The target is biotin--[acetyl-CoA-carboxylase] ligase from Verrucomicrobiota.

Target sequence: MTSGRKFKGLGSRVEWHESLGSTNDRALEIVLEHGREAEGWIVGAEAQTAGRGRKGAQWLCEPGRGLAFSLVLCPRWERRYWGWLSLGAALSVCTGGPEPLGLAPSIKWPNDVLVEDRKVCGILIETRGPCAVVGIGLNVNESALPPELGAISLFQLLGREVDREELVGQIREKMTELLELDPQVIAERVWERLAWKDKVVVTASGRKGRIRGFGENGELKVETPGELLTLCDPEGVRLAERLY

Starting minibinder sequence: PTLIIVVSEDAPPSDPGAAERINALFERGKRFLERYLRRELPGARISVEMTMEVRPEGAWVLYIAIIDIDSDDEEASLMPSRVVAALRAELDR

Folding the sequences together gives this model.
Amino acid sequence: MTSGRKFKGLGSRVEWHESLGSTNDRALEIVLEHGREAEGWIVGAEAQTAGRGRKGAQWLCEPGRGLAFSLVLCPRWERRYWGWLSLGAALSVCTGGPEPLGLAPSIKWPNDVLVEDRKVCGILIETRGPCAVVGIGLNVNESALPPELGAISLFQLLGREVDREELVGQIREKMTELLELDPQVIAERVWERLAWKDKVVVTASGRKGRIRGFGENGELKVETPGELLTLCDPEGVRLAERLY
Amino acid sequence: PTLIIVVSEDAPPSDPGAAERINALFERGKRFLERYLRRELPGARISVEMTMEVRPEGAWVLYIAIIDIDSDDEEASLMPSRVVAALRAELDR
């Protein structure tokens, strides 16, 4: 018997905007007002006027076709393990979004989801007090994306439209399950999906090496001649073997 | 469960009657939303509280609807983006 309750999969509190500056900023306001009682809120928007990516990058979202939302989590994890939230969110997107649709996504450390080496999702974690706001931008029904972004939508991959809010519900469900996992389990499941494990990568400092694993809190271990690097910089790797 | 939707409207011109037009639009939107939700969720108990907020400079009007829904129908569902789109369409008529 299916549960037909309102907002199945979306939780009990949903706020949806036609237009908003940033879903993360609004979710942070909710956390400021409610503390732990904000856990489980979803804030979505059809358009963002000040959408953010990591290090000042802008997230582009086509109204009605793309998906931009934020989910409030208040993990009971020890704070040192919050470093896993970005990769855990990417895992939850993989398992709640592209994989059920028959796609084979990969995770580009630390916060991107790729299909066929092109970005379908970006993730931005921002924390306040006892909670973390998980911002998710997912390319869902865009029929064409600027080629220079190296991006692709689920529509372009599948040749059909996908229900955006069903994706929100499925991803939220996986995020809830994530909070029950030990970091070791998260690391194993992320590793299974990690992009470029068998390739040479280049760090932000220009060092070339091979990915070897994760540190205790989601850092990336990259082996170079003579040294094992531990990367915390979220812009830290690109594929060295790419010819263009 | 509680759904909050927010739809924005450009501030009206500052001509005489702009306030009456905004209020009429708000009331029409509210009546529409109540009918729309009853049609989409027959048998559900639905409470709609809708307010209007004008931005500090009068350039923006926000229609904020707080929708509380209680239903025993396990097949019932509502898509927030469709509610936003439906209200936008009504306000643009």
């Amino acid at each position: 018997m299916t549960s037909g309750r309102k907002f199945k999969g979306l939780g009990s509190r949903v706020e949806w905007h036609e237009s908003l500056g940033s879903t993360n900023d609004r979710a942070l306001e909710i956390v400021l007002e409610h503390g732990r009682e904000a856990e489980g809120w979803i804030v979505g928007a059809e358009a963002q006027t000040a959408g953010r990516g990591r290090k000042g990058a802008q997230w582009l979202c086509e109204p009605g076709r793309g998906l931009a939302f934020s989910l409030v989590l208040c993990p009971r994890w020890e704070r040192r393990y919050w470093g896993w939230l970005s990769l855990g969110a990417a895992l939850s997107v993989c398992t709640g979004g592209p994989e059920p649709l028959g796609l084979a996504p990969s995770i580009k450390w630390p916060n991107d989801v790729l299909v066929e080496d092109r970005k379908v999702c970006g993730i931005l974690i921002e924390t306040r007090g006892p909670c973390a706001v998980v911002g998710i931008g997912l390319n869902v029904n865009e029929s064409a994306l600027p080629p220079e972004l190296g991006a692709i939508s689920l529509f372009q991959l599948l040749g059909r439209e996908v229900d955006r809010e069903e994706l929100v519900g499925q991803i939220r469900e996986k995020m809830t399950e994530l909070l029950e996992l030990d970091p070791q389990v998260i690391a194993e499941r992320v590793w299974e999906r990690l992009a470029w494990k068998d390739k040479v990568v280049v760090t932000a400092s220009g060092r070339k090496g091979r990915i070897r694993g994760f540190g205790e809190n989601g850092e990336l271990k990259v082996e170079t001649p003579g040294e094992l690097l531990t990367l915390c910089d979220p812009e830290g790797v690109r594929l060295a073997e790419r010819l263009y | 469960p509680t759904l909050i939707i927010v739809v924005s409207e450009d501030a009206p011109p500052s001509d005489p009657g702009a306030a009456e037009r905004i209020n009429a639009l708000f009331e029409r939107g509210k009546r529409f939303l109540e009918r729309y939700l009853r049609r989409e969720l027959p048998g559900a108990r639905i409470s709609v509280e809708m307010t209007m907020e004008v931005r500090p400079e009068g350039a923006w009007v926000l229609y904020i609807a707080i929708i509380d829904i209680d239903s025993d129908d396990e097949e019932a569902s509502l898509m927030p983006s469709r509610v936003v789109a439906a209200l936008r369409a009504e306000l643009d008529r």

Every structure described here, and every gain, loss or lack of change, is computed rather than measured.

## Variant 1: p.Ile4Val and p.Met79Leu

With p.Ile4Val and p.Met79Leu, predicted engagement with the target fades sharply. In the starting design, Ile4 of the binder's first strand makes backbone hydrogen bonds with target Val14 and Trp16 and rests against target Glu15 and Trp41. Binder Met79, in a loop, lies against target Glu165. Both edits are chemically mild, yet the variant cannot be placed reliably on the target, and neither edit can be blamed alone. The starting sequence remains the working design.

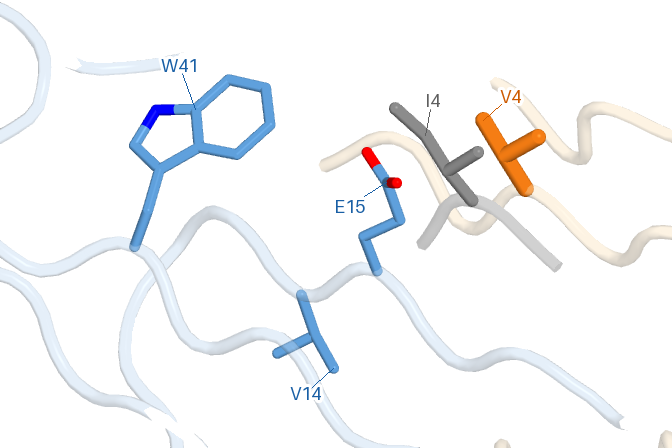
The p.Ile4Val edit is laid onto the earlier pose, with the old side chain gray, the new one orange and target Val14, Glu15 and Trp41 blue. Dashes in these pictures mark polar contacts in a single prediction; the text follows the consensus of the predictions, so the two can differ.

## Variant 2: p.Ile4Leu and p.Ser71Ile

For the p.Ile4Leu and p.Ser71Ile variant, predicted affinity falls far below that of the working design. Leucine favors strands less than isoleucine does, and the second edit puts a hydrophobic group at a binder loop position with no lasting target contact. No dependable pose emerges to show which matters, and both are dropped.

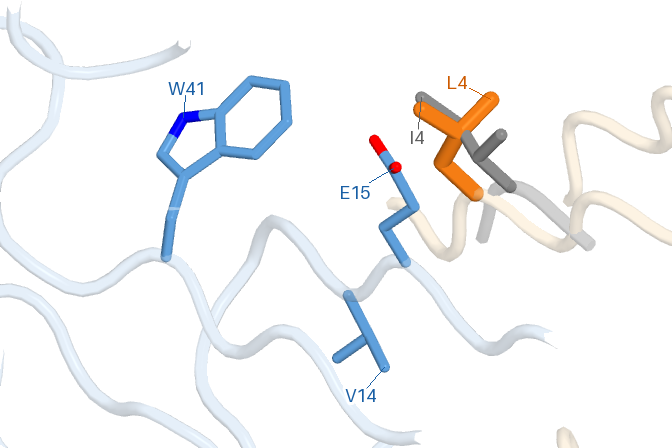
The p.Ile4Leu edit is laid onto the earlier pose beside target Val14, Glu15 and Trp41.

## Variant 3: p.Ser8Ile and p.Ala76Gln

Carrying p.Ser8Ile and p.Ala76Gln, the modelled complex appears much less stable. Before the edits, binder Ser8 in the first strand hydrogen-bonds through its backbone to target Glu18, while loop residue Ala76 only grazes target Gly4 and Arg5. The variant has no reliable pose, so contacts cannot explain the loss, and it is set aside.

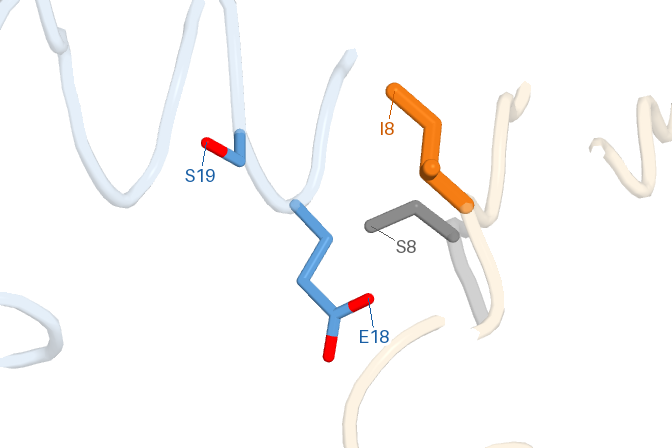
The p.Ser8Ile edit is laid onto the earlier pose near target Glu18 and Ser19.

## Variant 4: p.Glu74Pro and p.Met79Arg

The computed consequence of p.Glu74Pro and p.Met79Arg for complex formation is a gain. Where binder Met79 leaned on target Glu165, Arg79 forms a salt bridge with target Asp163, bringing positive charge to an acidic stretch. Binder position 74 only brushes the target with either side chain, though proline may stiffen the loop. This variant cannot divide the credit, and both edits enter the working design.

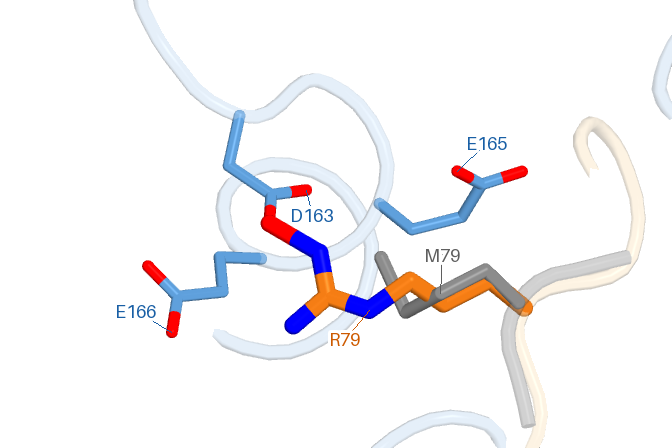
The p.Met79Arg edit is shown with target Asp163, Glu165 and Glu166.

## Variant 5: p.Ala85Arg

With p.Ala85Arg in place, the binder is predicted to bind better. Ala85, in its second helix, has no persistent target contact, whereas the longer arginine reaches target Glu46 to form a salt bridge. This apparently outweighs the nearby like charge of target Arg164. Binder Ser81 also trades a hydrogen bond with target Glu165 for bonds with Glu46 and Arg164, and binder Arg79 settles against target Glu165. The edit joins the working design.

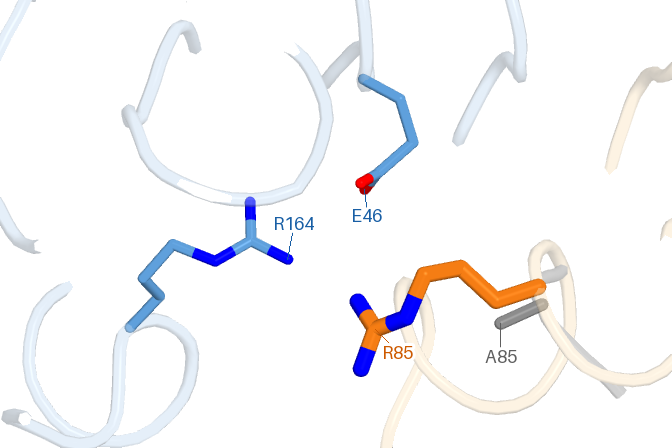
The p.Ala85Arg edit is shown with target Glu46 and Arg164.

## Variant 6: p.Pro1Trp and p.Arg79His

Versus the working design, the p.Pro1Trp and p.Arg79His variant is predicted to be the weaker binder. At the binder's N-terminus, tryptophan keeps proline's contacts with target Phe7 and Ser12, reaches Arg5 and hydrogen-bonds to the Gly11 backbone. Binder His79 touches and hydrogen-bonds to target Glu165 but lacks the salt bridge to Asp163. Losing that charge pair may outweigh the added contacts, although the edits are not separated. Neither is kept.

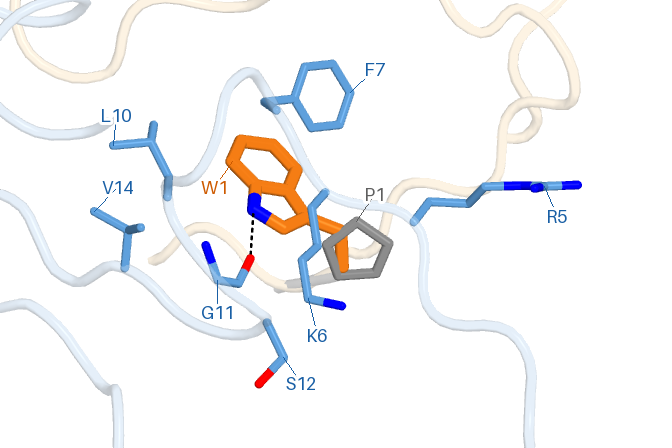
The p.Pro1Trp edit is shown among target Arg5, Phe7, Gly11, Ser12 and their neighbors.

## Variant 7: p.Glu75Arg and p.Ser77Thr

With p.Glu75Arg and p.Ser77Thr, predicted engagement remains about steady. Reversing the charge at binder position 75 removes a salt bridge with target Lys8, while position 77 in the same loop makes no lasting contact as serine or threonine. That bridge therefore seems to contribute little, as is common for charge pairs exposed to water. The working design is unchanged.

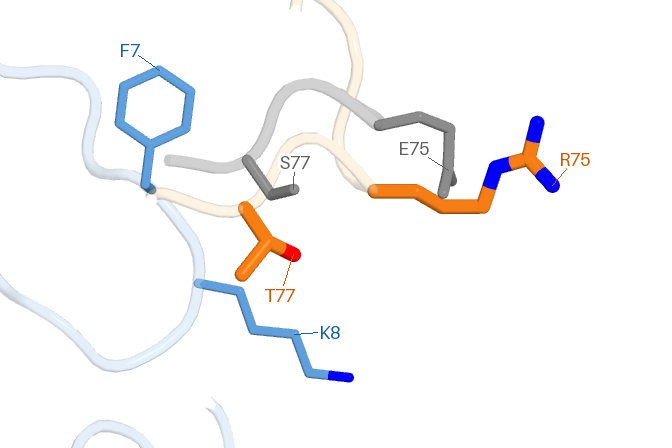
The p.Glu75Arg and p.Ser77Thr edits are shown with target Phe7 and Lys8.

## Variant 8: p.Val7Leu and p.Ser77Arg

For the p.Val7Leu and p.Ser77Arg variant, computed affinity stays roughly level. Leu7 in the binder's first strand lies against target Glu18 just as valine does. Binder Arg77 gains a salt bridge with target Glu166 but also approaches target Lys8, so attraction and repulsion may cancel. New contacts from binder Ala76 to target Phe7 and from binder Arg85 to target Glu46 bring no net benefit, and the edits are not retained.

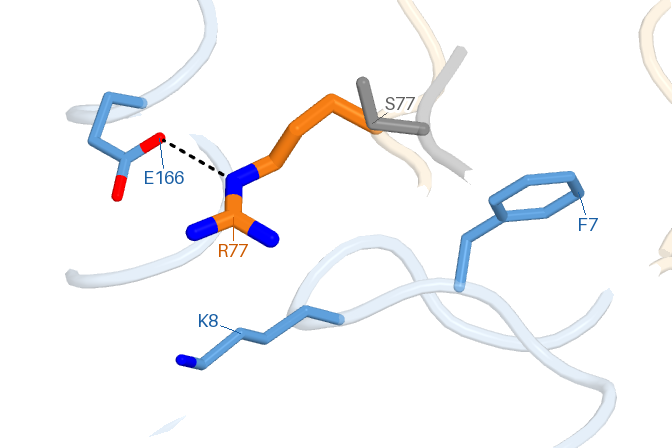
The p.Ser77Arg edit is shown with target Phe7, Lys8 and Glu166.

## Variant 9: p.Leu3Thr

Carrying p.Leu3Thr, the modelled complex appears far less stable. Binder Leu3 makes a hydrophobic contact with target Val14, whereas the smaller, polar threonine only skims target Ser12 to Val14. Binder Ile5 now forms the backbone bonds to target Val14 and Trp16 that Ile4 makes in the working design. Binder Pro1 leaves target Phe7 and Ser12, and binder Thr2 loses its bond to Ser12. The strand seems to slip by a residue, suggesting that leucine holds it in register. Leu3 stays.

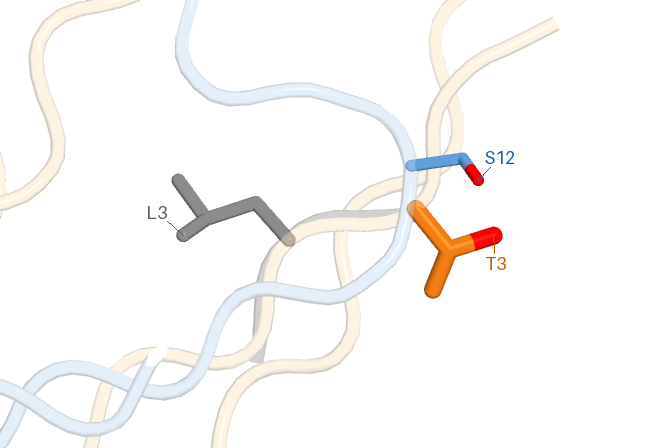
The p.Leu3Thr edit is shown near target Ser12, with the old binder laid onto the new pose.

## Variant 10: p.Val84Trp

For complex formation, p.Val84Trp brings a predicted loss. Val84, in the binder's second helix, fits against target Trp16 and Glu18. Tryptophan hydrogen-bonds to target Glu18 and lies against it and Glu46, but gives up Trp16. Binder Val7 also loses touch with target Glu18, while binder Ala76 gains a backbone bond with target Lys8. The compact hydrophobic contact is probably worth more than these additions, and Val84 is retained.

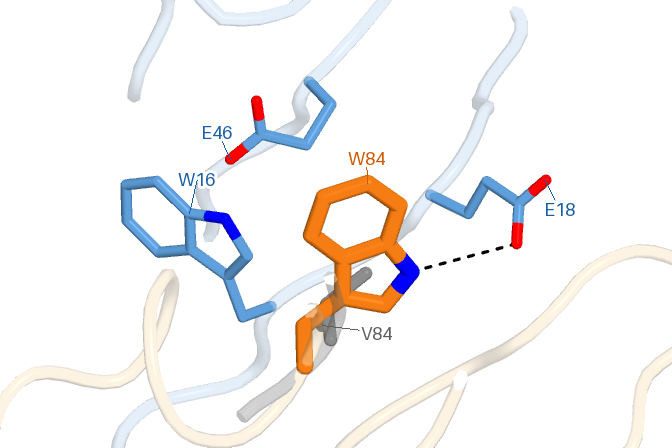
The p.Val84Trp edit is shown with target Trp16, Glu18 and Glu46.

## Variant 11: p.Ile69His

With p.Ile69His in place, the binder is expected to bind worse. Ile69, on its third strand, meets the ring of target Phe7, while histidine only grazes target Arg5. Binder Ser81 also stops resting against target Glu165. The more polar side chain probably makes a poorer partner for the aromatic ring, and the working design keeps Ile69.

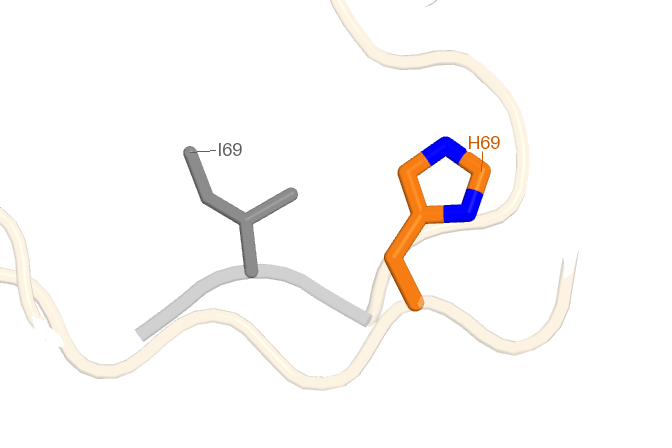
The p.Ile69His edit is shown with the old binder laid onto the new pose and no target residue close enough to draw.

## Variant 12: p.Ile4Ser and p.Arg82His

Against the working design, the p.Ile4Ser and p.Arg82His variant is the weaker binder in the prediction. Binder Ser4 preserves the backbone bonds with target Val14 and Trp16 and the contact with Glu15. In the binder's second helix, His82 loses arginine's faint contact with target Asp163 and Glu165. Binder Ser81 shifts a hydrogen bond from target Glu46 to Glu165, against which it no longer packs. Less buried surface at position 4 or less positive charge at 82 could be responsible. Both edits are dropped.

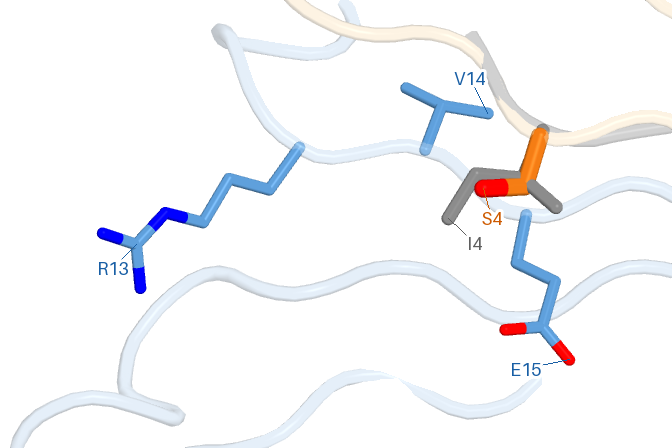
The p.Ile4Ser edit is shown with target Arg13, Val14 and Glu15.

## Variant 13: p.Arg79Met

The p.Arg79Met variant's predicted engagement with the target fades. Restoring the binder's original methionine preserves contact with target Glu165 but removes the salt bridge with Asp163, and binder Leu78 parts from target Phe7. This reversion isolates a benefit of Arg79, most likely from its charge, and the arginine stays.

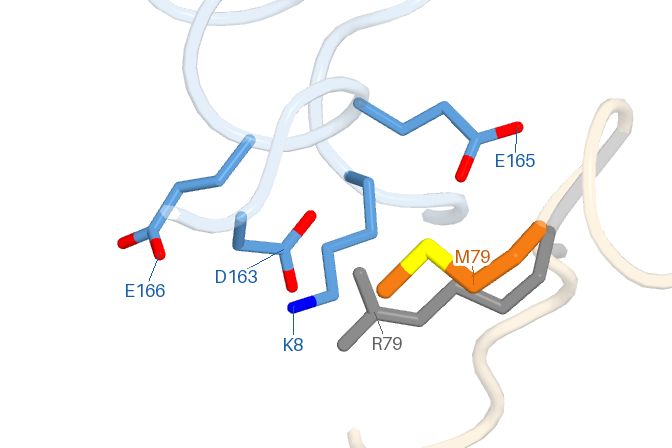
The p.Arg79Met edit is shown with target Lys8, Asp163, Glu165 and Glu166.

## Variant 14: p.Pro74Glu

For the p.Pro74Glu variant, computed affinity falls. Binder Pro74 only brushes target Thr2 and Arg5, and glutamate likewise only brushes Arg5. Binder Ser81 rearranges as in variant 12. Direct contacts do not explain the result, but proline restricts the backbone and may hold the loop in a useful shape. The working design keeps Pro74.

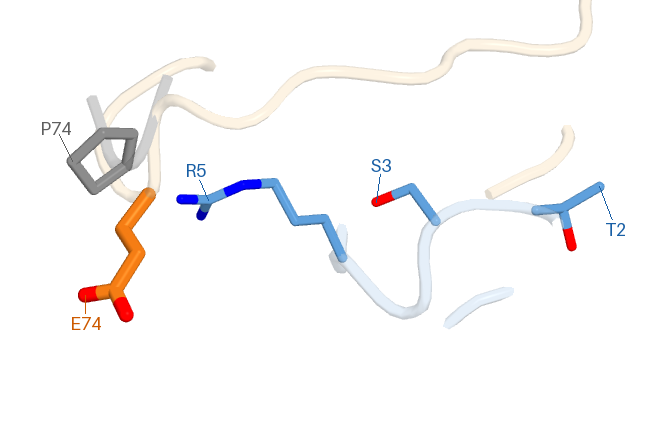
The p.Pro74Glu edit is shown with target Thr2, Ser3 and Arg5.

## Variant 15: p.Thr2Ile and p.Ala65Gly

Carrying p.Thr2Ile and p.Ala65Gly, the modelled complex appears much less stable. Binder Ile2 keeps threonine's backbone bonds with target Ser12 and Val14, and position 65 in the binder's third strand has no lasting target contact either way. Apart from the same shift at binder Ser81, the contacts offer no explanation. The missing hydroxyl may matter, or glycine may loosen the binder's sheet. Neither edit is kept.

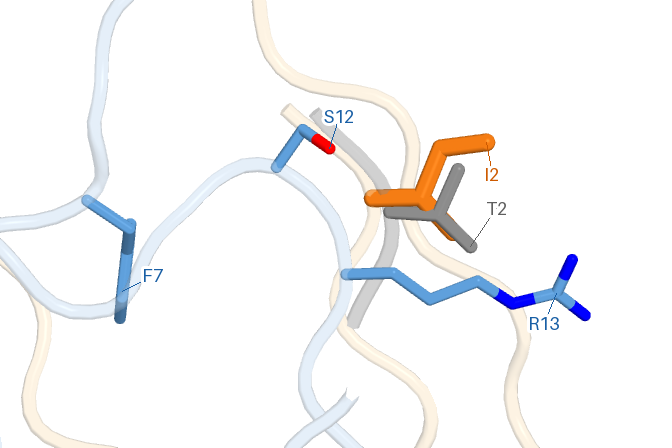
The p.Thr2Ile edit is shown with target Phe7, Ser12 and Arg13.

## Variant 16: p.Arg85Asp

The computed effect of p.Arg85Asp on complex formation is a loss. Short and negatively charged, aspartate cannot replace arginine's salt bridge with target Glu46 and finds no other steady partner. Binder Ser81 trades its bonds to target Glu46 and Arg164 for Glu165, and binder Arg79 lifts off Glu165. The contacts gained in variant 5 are thus undone, and Arg85 stays.

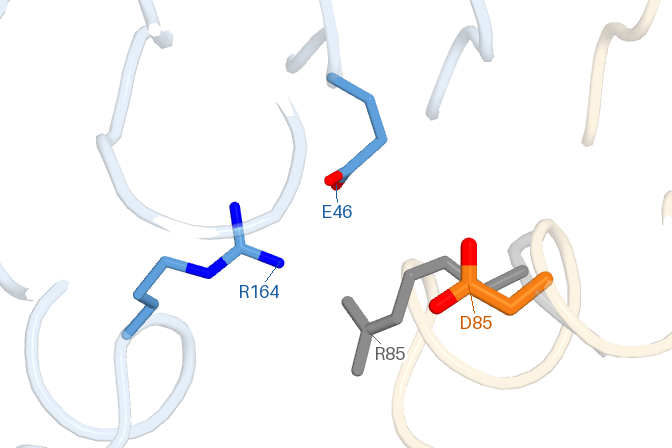
The p.Arg85Asp edit is shown with target Glu46 and Arg164.

## Variant 17: p.Thr2Val

With p.Thr2Val in place, the binder is predicted to bind worse. Valine resembles threonine in shape but lacks its hydroxyl. The backbone bonds with target Ser12 and Val14 give way to glancing contact with Ser12, Arg13 and Val14, and binder Ser81 again shifts as in variant 12. The hydroxyl may support strand pairing indirectly, and the edit is discarded.

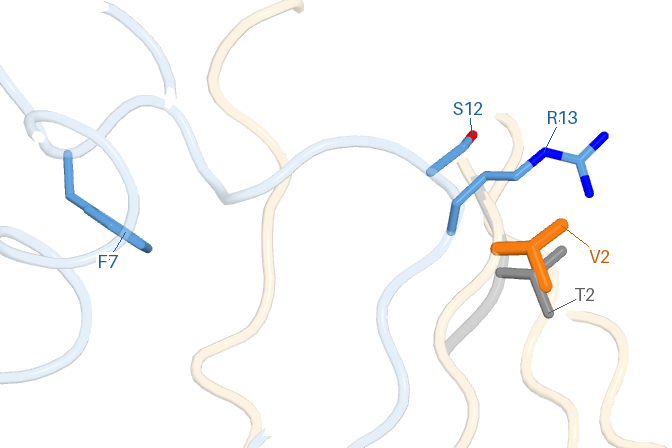
The p.Thr2Val edit is shown with target Phe7, Ser12 and Arg13.

## Variant 18: p.Thr2Ser

Versus the working design, the p.Thr2Ser variant is predicted to be a far weaker binder. Serine keeps the hydroxyl but lacks the beta branch that favors an extended strand, and the backbone bonds with target Ser12 and Val14 again dwindle to light contact. Taken with the valine and isoleucine variants, this suggests that binder position 2 benefits from branching and a hydroxyl together. Threonine is retained.

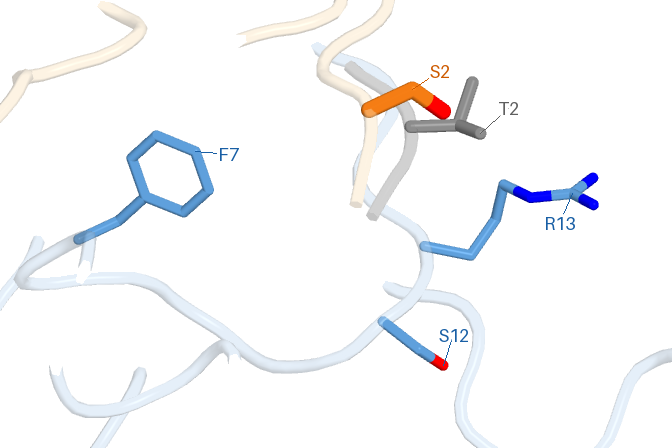
The p.Thr2Ser edit is shown with target Phe7, Ser12 and Arg13.

## What the predictions favor

The best design overall is variant 5, which carries p.Glu74Pro, p.Met79Arg and p.Ala85Arg and is predicted to bind better than the starting design.

Final sequence: PTLIIVVSEDAPPSDPGAAERINALFERGKRFLERYLRRELPGARISVEMTMEVRPEGAWVLYIAIIDIDSDDPEASLRPSRVVRALRAELDR

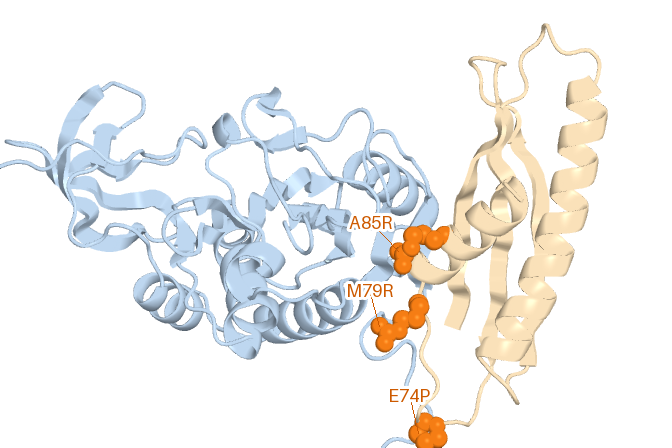
The whole final complex is shown with the target pale blue, the binder pale orange and the side chains that differ from the start as orange spheres.

The predictions favor a binder whose first strand pairs, through the backbone of Thr2, Ile4 and Val6, with the target from Ser12 to Glu18. Side chains appear to secure this pairing, with threonine preferred at binder position 2 and hydrophobic leucine at 3. Isoleucine is the safest choice at 4, although its replacements all come with a second edit.

Around that strand, nonpolar side chains meet the target's aromatic residues. Binder Pro1, Ile69 and Leu78 lie against target Phe7, and binder Pro80 and the compact Val84 against target Trp16. Long, positive side chains are favored at binder positions 79 and 85, facing target Asp163 and Glu46. Binder Ser81 adds hydrogen bonds nearby, and binder Arg88 pairs with target Glu18. Proline is favored at binder position 74, perhaps for loop shape.

The predictions argue against replacing binder Thr2, placing polar residues at 3 or 69, adding aromatic bulk at 84 or removing the positive charge at 79 or 85. They do not reward every salt bridge, since variants that lose one at binder position 75 or gain one at 77 leave predicted binding about the same.